Nanobody mutations against a GreA/GreB C-terminal domain protein

The target is a transcription elongation factor GreA/GreB C-terminal domain-containing protein from Bacillales: MNHSLPLDTLRDQLRLQLVVLGEEKQAFLDAHAPKQESERKQIYQFITEYVQFVEKELKSSDERLPSTVFIGCEVTISYLDDATSDTFKIVYPHDADPEQNNISFLSPVGRQLLMSRIEDIISVETPAGAMRMRMLHIQ

The starting nanobody, numbered sequentially along its chain: QVQLQESGGGLVQPGGSLRLSCAASGFTFSSYDMRWYRQAPGEEREFVAFINKAGILTNYADSVKGRFTISRDNGKNTLYLQMNSLKPEDTAVYFCVAGKGRSPFSWGQGTQVTVSS

This is the structural model for those sequences.
Amino acid sequence: MNHSLPLDTLRDQLRLQLVVLGEEKQAFLDAHAPKQESERKQIYQFITEYVQFVEKELKSSDERLPSTVFIGCEVTISYLDDATSDTFKIVYPHDADPEQNNISFLSPVGRQLLMSRIEDIISVETPAGAMRMRMLHIQ
Amino acid sequence: QVQLQESGGGLVQPGGSLRLSCAASGFTFSSYDMRWYRQAPGEEREFVAFINKAGILTNYADSVKGRFTISRDNGKNTLYLQMNSLKPEDTAVYFCVAGKGRSPFSWGQGTQVTVSS
Repeated sequence: MNHSLPLDTLRDQLRLQLVVLGEEKQAFLDAHAPKQESERKQIYQFITEYVQFVEKELKSSDERLPSTVFIGCEVTISYLDDATSDTFKIVYPHDADPEQNNISFLSPVGRQLLMSRIEDIISVETPAGAMRMRMLHIQ
Repeated sequence: QVQLQESGGGLVQPGGSLRLSCAASGFTFSSYDMRWYRQAPGEEREFVAFINKAGILTNYADSVKGRFTISRDNGKNTLYLQMNSLKPEDTAVYFCVAGKGRSPFSWGQGTQVTVSS
């Protein structure tokens, strides 16, 4: 599935993310990470992983970026239990609005969706048990 | 007939815990987002917690974050609110609400929670 944005615009958006989450990582963590050290370390490691993923994707000589989930993507999934679907937009924490399906990339659901590809099986733990879903569309 | 029935309220000391339940019938529970609201005497109803239809997205009022946990069991048509570290200001009637998007579909009748020494 191709992203809906022109390639140059998408690459520019990813480069901005490298500034926010890479070069300015400490300011971002100070604003959005929990105070507890263990949780802060987990968030730091996750952001580091995403930044490395984005850097690798931007260095590709291929003019097309792979169809994978980045921050800013709108994704459609199907729940394996009952085949119903949902569409989410992956956003920064300050833009999150779960009632509108705008989910932070740092939320449990967002962390599992980020960097995934079409047809991937994703699992999210909930108080009622694991929810499994298949990635159908990335825009 | 569409029905939401809350239970589990009561009198509890500060620092205590309660678990509220909301039993749903007469509609397809798993097709609706669920919310908890509360209302203290003489006050407007205030948002407490949100959970989406699949049970994977939640949101909380700032006043209850870290103390309250919303959950749902779509197999049992039941919504829950686990309330820990209760404070006197949590005293209110608690209502469950089913809705789609921003449109409420049905409200429960409420259950009283009183936090007092």

All structures and binding effects here are computed, not measured.

What happens when the starting nanobody, the first template, takes Ala54 to Lys and Gly55 to Asp in CDR2, plus Gly101 to Leu in CDR3?

Result: Computed binding goes up, and this mutant becomes the template. Lys54 keeps alanine's contact with target Tyr79, reaches Met131 and forms salt bridges with Asp81 and Asp82, plausibly a good match for that acidic loop. Asp55 rests against target Pro127, whereas glycine only grazed Thr126, and Leu101 newly meets Gln100. Neighbouring binder contacts also shift, and no single mutation can be credited.

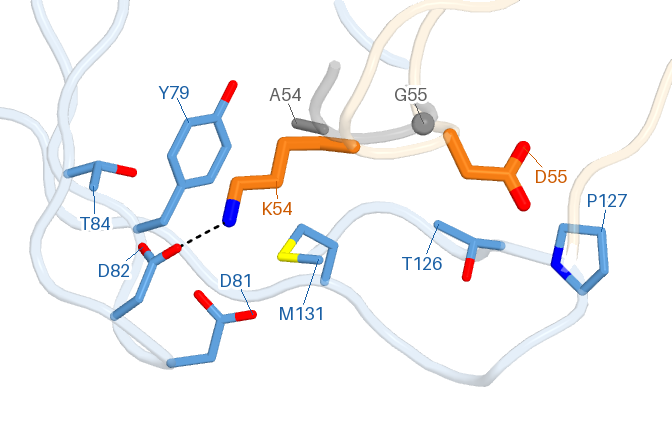
Ala54 to Lys and Gly55 to Asp near target Tyr79, Asp81, Asp82 and Pro127, with old side chains gray, new ones orange and target residues blue. Throughout, dashed lines are the polar contacts of just the one model drawn; the text follows the consensus of the predictions, so the two can differ.

How do Lys54 to Asp and Ile56 to Lys fare?

Result: Predicted binding is greatly reduced, with no reliable complex modelled. Asp54 would likely repel target Asp81 and Asp82. Lys56 would bring a charge into the hydrophobic patch that isoleucine occupies, formed by target Tyr79, Val109, Val124 and Met131.

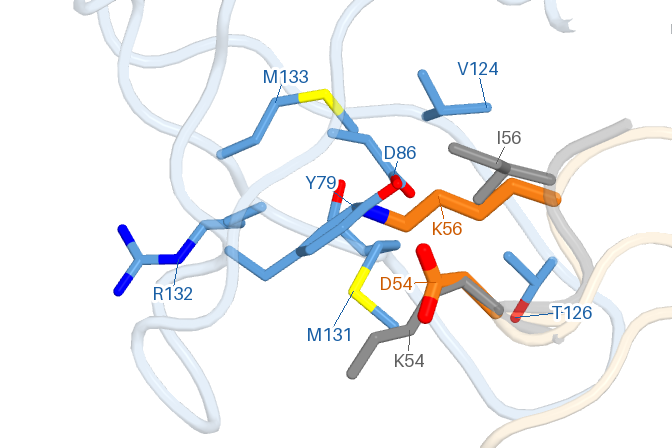
Lys54 to Asp and Ile56 to Lys, overlaid on the template's pose near target Tyr79, Val124 and Met131.

What about Phe50 to Ala, Lys54 to Ala and Asn59 to Met, all in CDR2?

Result: The mutant ranks far worse, and its placement is uncertain. In the template, Phe50 lies against target Pro98 and Glu99, and Asn59 against Pro98. The starting design docks with Ala54, so the lost salt bridges probably aren't the whole explanation.

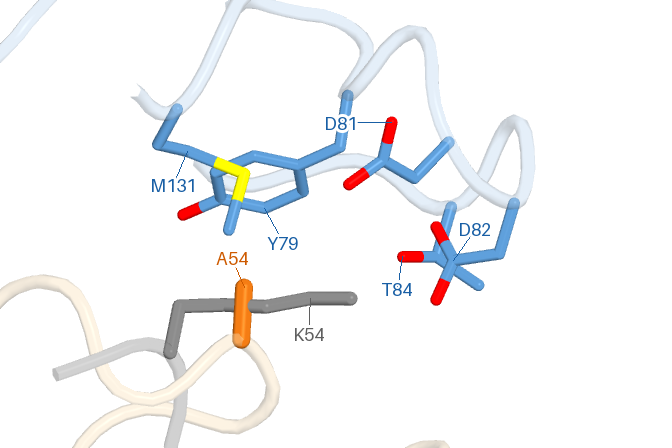
Lys54 to Ala beside target Tyr79, Asp81 and Asp82.

How does the template respond to Phe50 to Tyr with Lys54 to Gln?

Result: Computed binding drops sharply, leaving no dependable pose. Neutral glutamine cannot form lysine's salt bridges, and tyrosine's hydroxyl may fit poorly beside target Pro98 and Glu99.

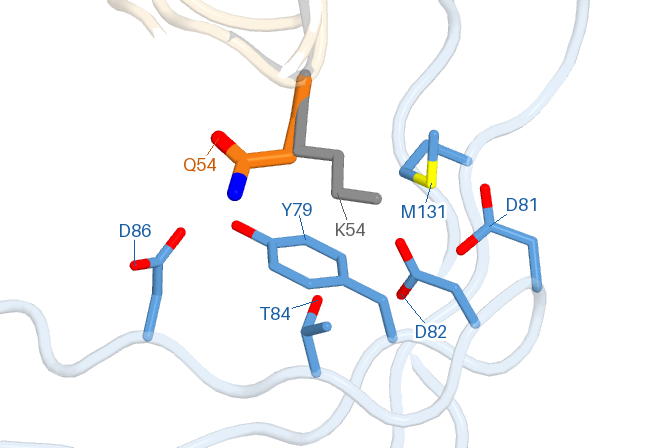
Lys54 to Gln, overlaid on the template's pose near target Asp81 and Asp82.

What follows from Arg35 to Ser in CDR1 and Lys53 to Tyr in CDR2?

Result: This mutant scores far below the template and cannot be placed with confidence. Binder Arg35 pairs with target Glu99, and binder Lys53 with Asp86. Neither replacement is charged, so losing these salt bridges is a likely cause.

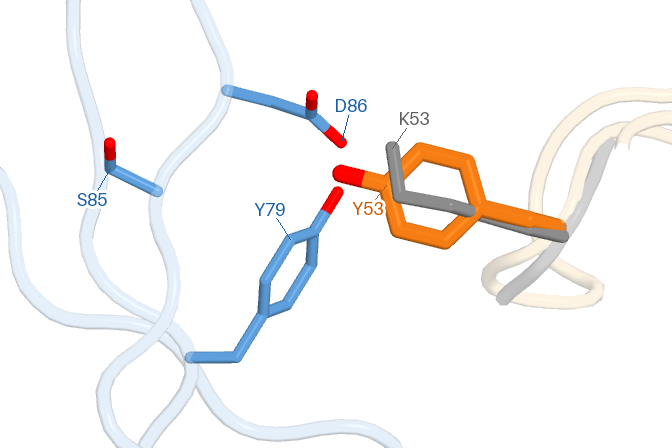
Lys53 to Tyr, overlaid on the template's pose near target Tyr79, Ser85 and Asp86.

What is the effect of Lys54 to Gly, Asp55 to Glu and Ile56 to Leu?

Result: Predicted binding falls steeply, and no clear binding mode emerges. Glycine offers no side chain to target Tyr79 or the acidic loop. Glutamate lengthens the side chain beside target Pro127, and leucine moves the branch point at the hydrophobic patch. Their effects cannot be separated.

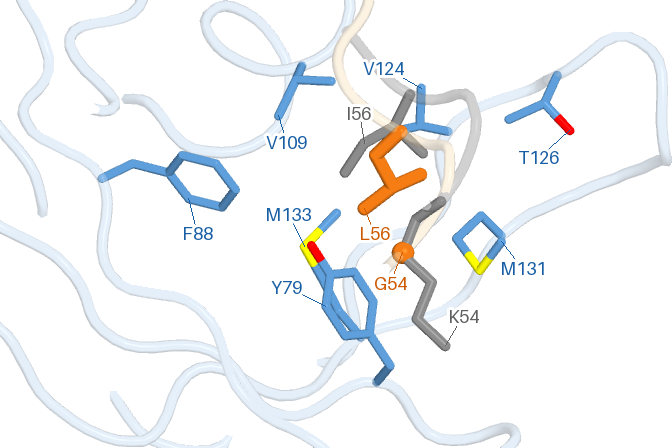
Ile56 to Leu and Lys54 to Gly near target Tyr79, Val109, Val124 and Met131.

How do Lys54 to Ile and Ile56 to Val compare with the template?

Result: They rank much worse, without a trustworthy pose. Isoleucine cannot pair with the target's aspartates, and the smaller valine probably fills less of the patch around target Val109 and Val124.

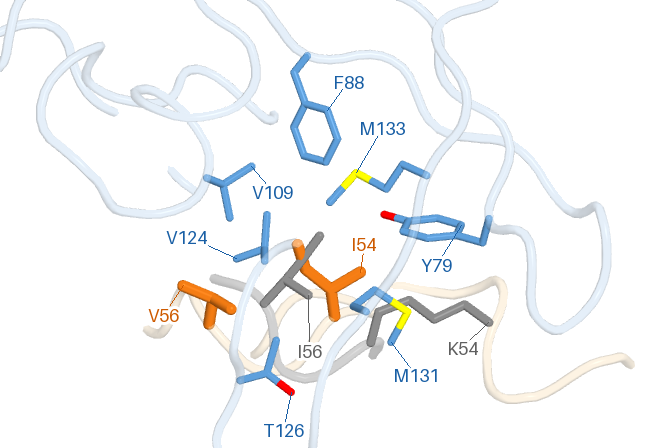
Lys54 to Ile and Ile56 to Val near target Tyr79, Val109 and Val124.

What do Phe50 to Tyr, Lys54 to Leu and Asn59 to Phe do together?

Result: Computed binding goes far down, and the docking is unresolved. Leucine removes the charge facing target Asp81 and Asp82, while two enlarged side chains may crowd target Pro98.

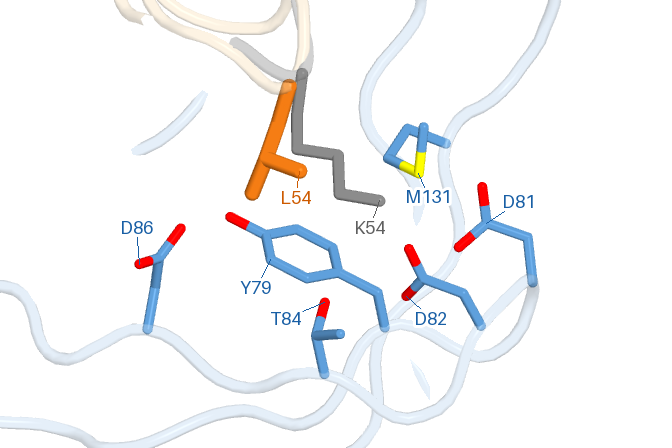
Lys54 to Leu, overlaid on the template's pose near target Tyr79, Asp81 and Asp82.

What happens with Thr58 to Tyr in CDR2 and Pro104 to Leu in CDR3?

Result: Predicted binding is improved, and both mutations enter the template. Tyr58 brushes target Pro98, as threonine did, and now also Pro127. Neither residue at binder position 104 holds a steady target contact. Binder Asn59 gains a hydrogen bond to target Glu99, while Ile56 loses touch with target Tyr79. The benefit may be indirect, as the mutated residues' contacts explain little.

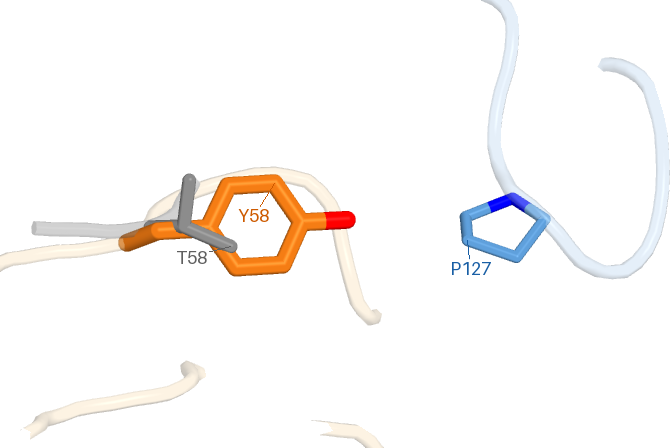
Thr58 to Tyr beside target Pro127.

How does this template take Phe50 to Lys and Asp55 to Asn?

Result: The mutant scores well below it, with no credible complex. Lysine might seem suited to target Glu99, but it gives up the flat ring lying against Pro98. Asparagine removes a charge at a position that only skims target Thr126 and Pro127 in this template.

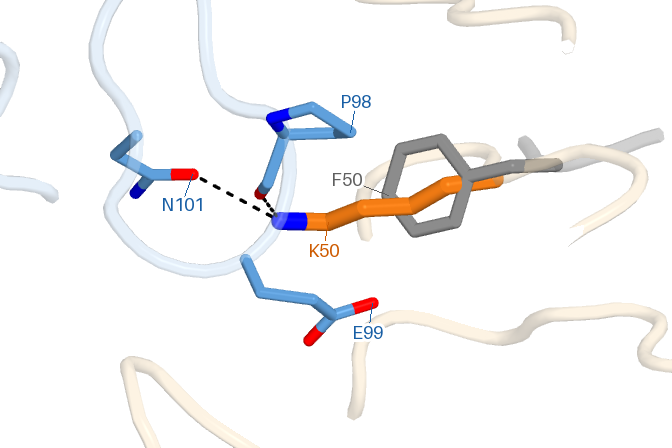
Phe50 to Lys near target Pro98, Glu99 and Asn101.

What about Phe50 to Ile with Leu57 to Ile in CDR2?

Result: The ranking is far worse and the pose uncertain. Binder Leu57 nestles against target Phe88, Ile103 and Val109. Both replacements stay hydrophobic but branch close to the backbone, suggesting that shape matters at one or both sites.

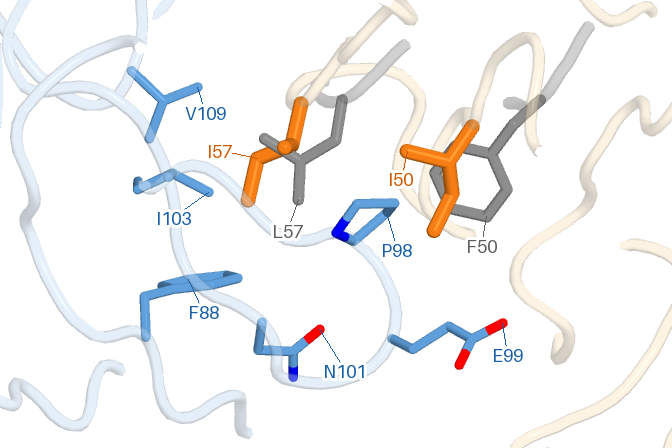
Leu57 to Ile and Phe50 to Ile near target Phe88, Pro98, Glu99 and Ile103.

What comes of Ile56 to Phe, together with Arg102 to Gln in CDR3?

Result: Computed binding rises, making this the new template. Phe56 keeps isoleucine's contacts with target Val109, Val124 and Met131 and adds Tyr79, Phe88 and Met133, although binder Leu57 loses Val109. Gln102 touches and hydrogen-bonds to target Gln100, just as arginine did. Fuller coverage of the hydrophobic patch is the likelier explanation, though Phe56 is not tested alone.

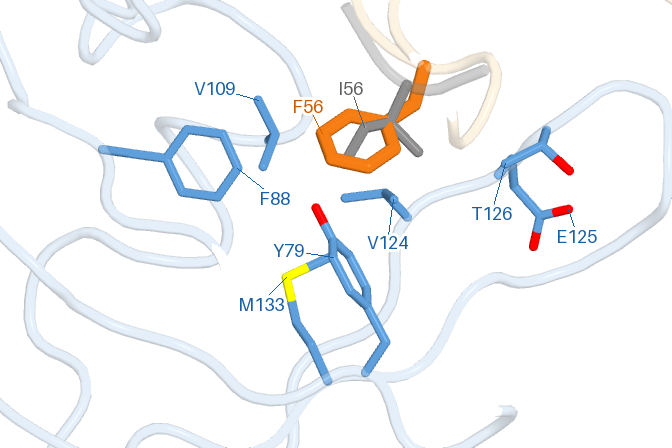
Ile56 to Phe among target Tyr79, Phe88, Val109, Val124 and Met133.

How do Lys54 to Ala and Asp55 to Gly, both starting residues, perform here?

Result: Predicted binding is reduced. Ala54 still touches target Tyr79 and Met131 but loses the salt bridges to Asp81 and Asp82, and Gly55 has only glancing contact with Thr126 and Pro127. Binder Lys53 picks up target Tyr79 and hydrogen bonds to Thr84 and the Ser85 backbone, apparently without making up the difference.

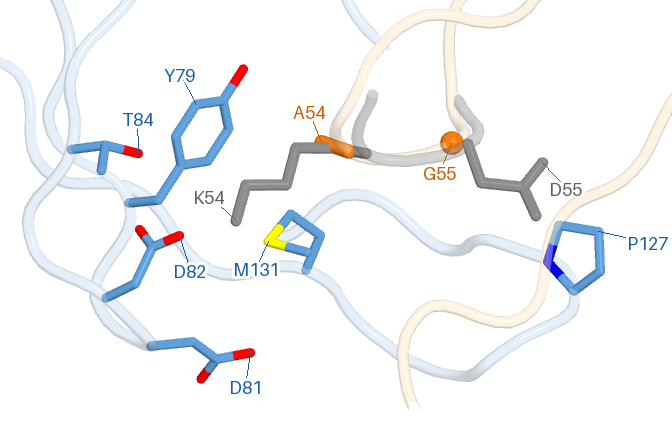
Lys54 to Ala and Asp55 to Gly near target Asp81, Asp82 and Pro127.

Where do Phe56 to Leu and Tyr58 to Asn leave the design?

Result: It scores far below the template. Leu56 retains most of the patch but loses target Phe88, and Asn58 no longer brushes Pro127. Binder Asn59 loses its hydrogen bond to target Glu99, while Leu57 regains Pro98. Smaller side chains may fit more loosely, though these modest changes hardly explain so large a drop.

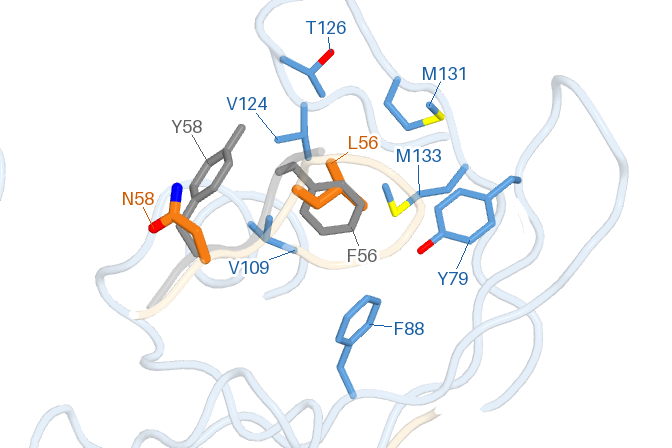
Phe56 to Leu and Tyr58 to Asn, shown with target Tyr79, Phe88, Val109 and Met131.

What is the outcome of Lys54 to Tyr and Tyr58 to Trp?

Result: The mutant ranks worse. Tyr54 keeps target Tyr79 and Met131 but trades the salt bridges for hydrogen bonds to Asp82 and Thr84, probably a poorer match for the acidic loop. Trp58 only skims target Pro98 and misses Pro127.

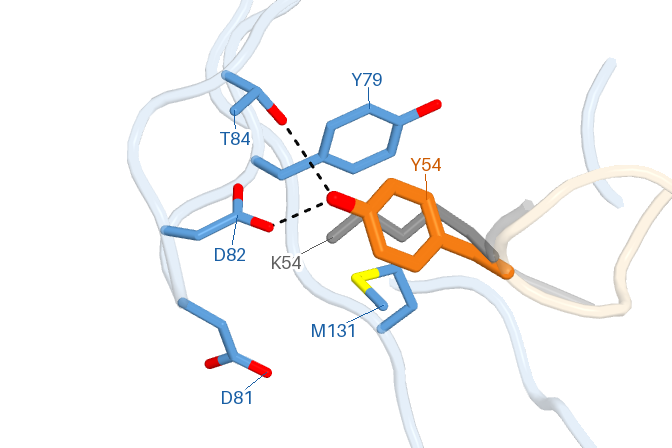
Lys54 to Tyr near target Tyr79, Asp81, Asp82 and Thr84.

The best design is the template carrying Lys54, Asp55, Phe56, Tyr58, Leu101, Gln102 and Leu104. It ranks far above the start, with a confidently predicted interface: QVQLQESGGGLVQPGGSLRLSCAASGFTFSSYDMRWYRQAPGEEREFVAFINKKDFLYNYADSVKGRFTISRDNGKNTLYLQMNSLKPEDTAVYFCVAGKLQSLFSWGQGTQVTVSS

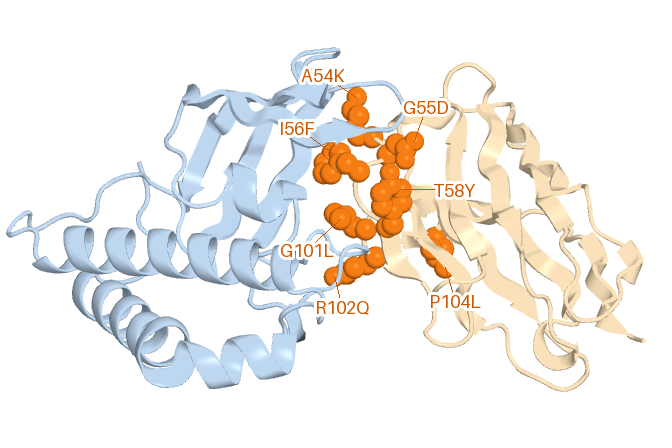
The whole final complex, target pale blue and binder pale orange, with side chains that differ from the start as orange spheres.

The predictions favor a binder that covers the target's hydrophobic patch and meets its acidic residues with positive charges. Binder position 56 does best with phenylalanine, spanning target Tyr79, Phe88, Val109, Val124, Met131 and Met133, with Leu57 alongside on target Phe88 and Ile103. Binder Arg35, Lys53 and Lys54 pair respectively with target Glu99, Asp86 and the Asp81–Asp82 loop. Binder Phe50 and Asn59 hold target Pro98 and Glu99, Asp55 rests on Pro127, and Leu101 and Gln102 meet Gln100.

The predictions argue against removing those positive charges, replacing binder Phe50 or Leu57, or putting a small or charged side chain at position 56. Every mutant changes several residues, so these preferences remain inferences from combinations.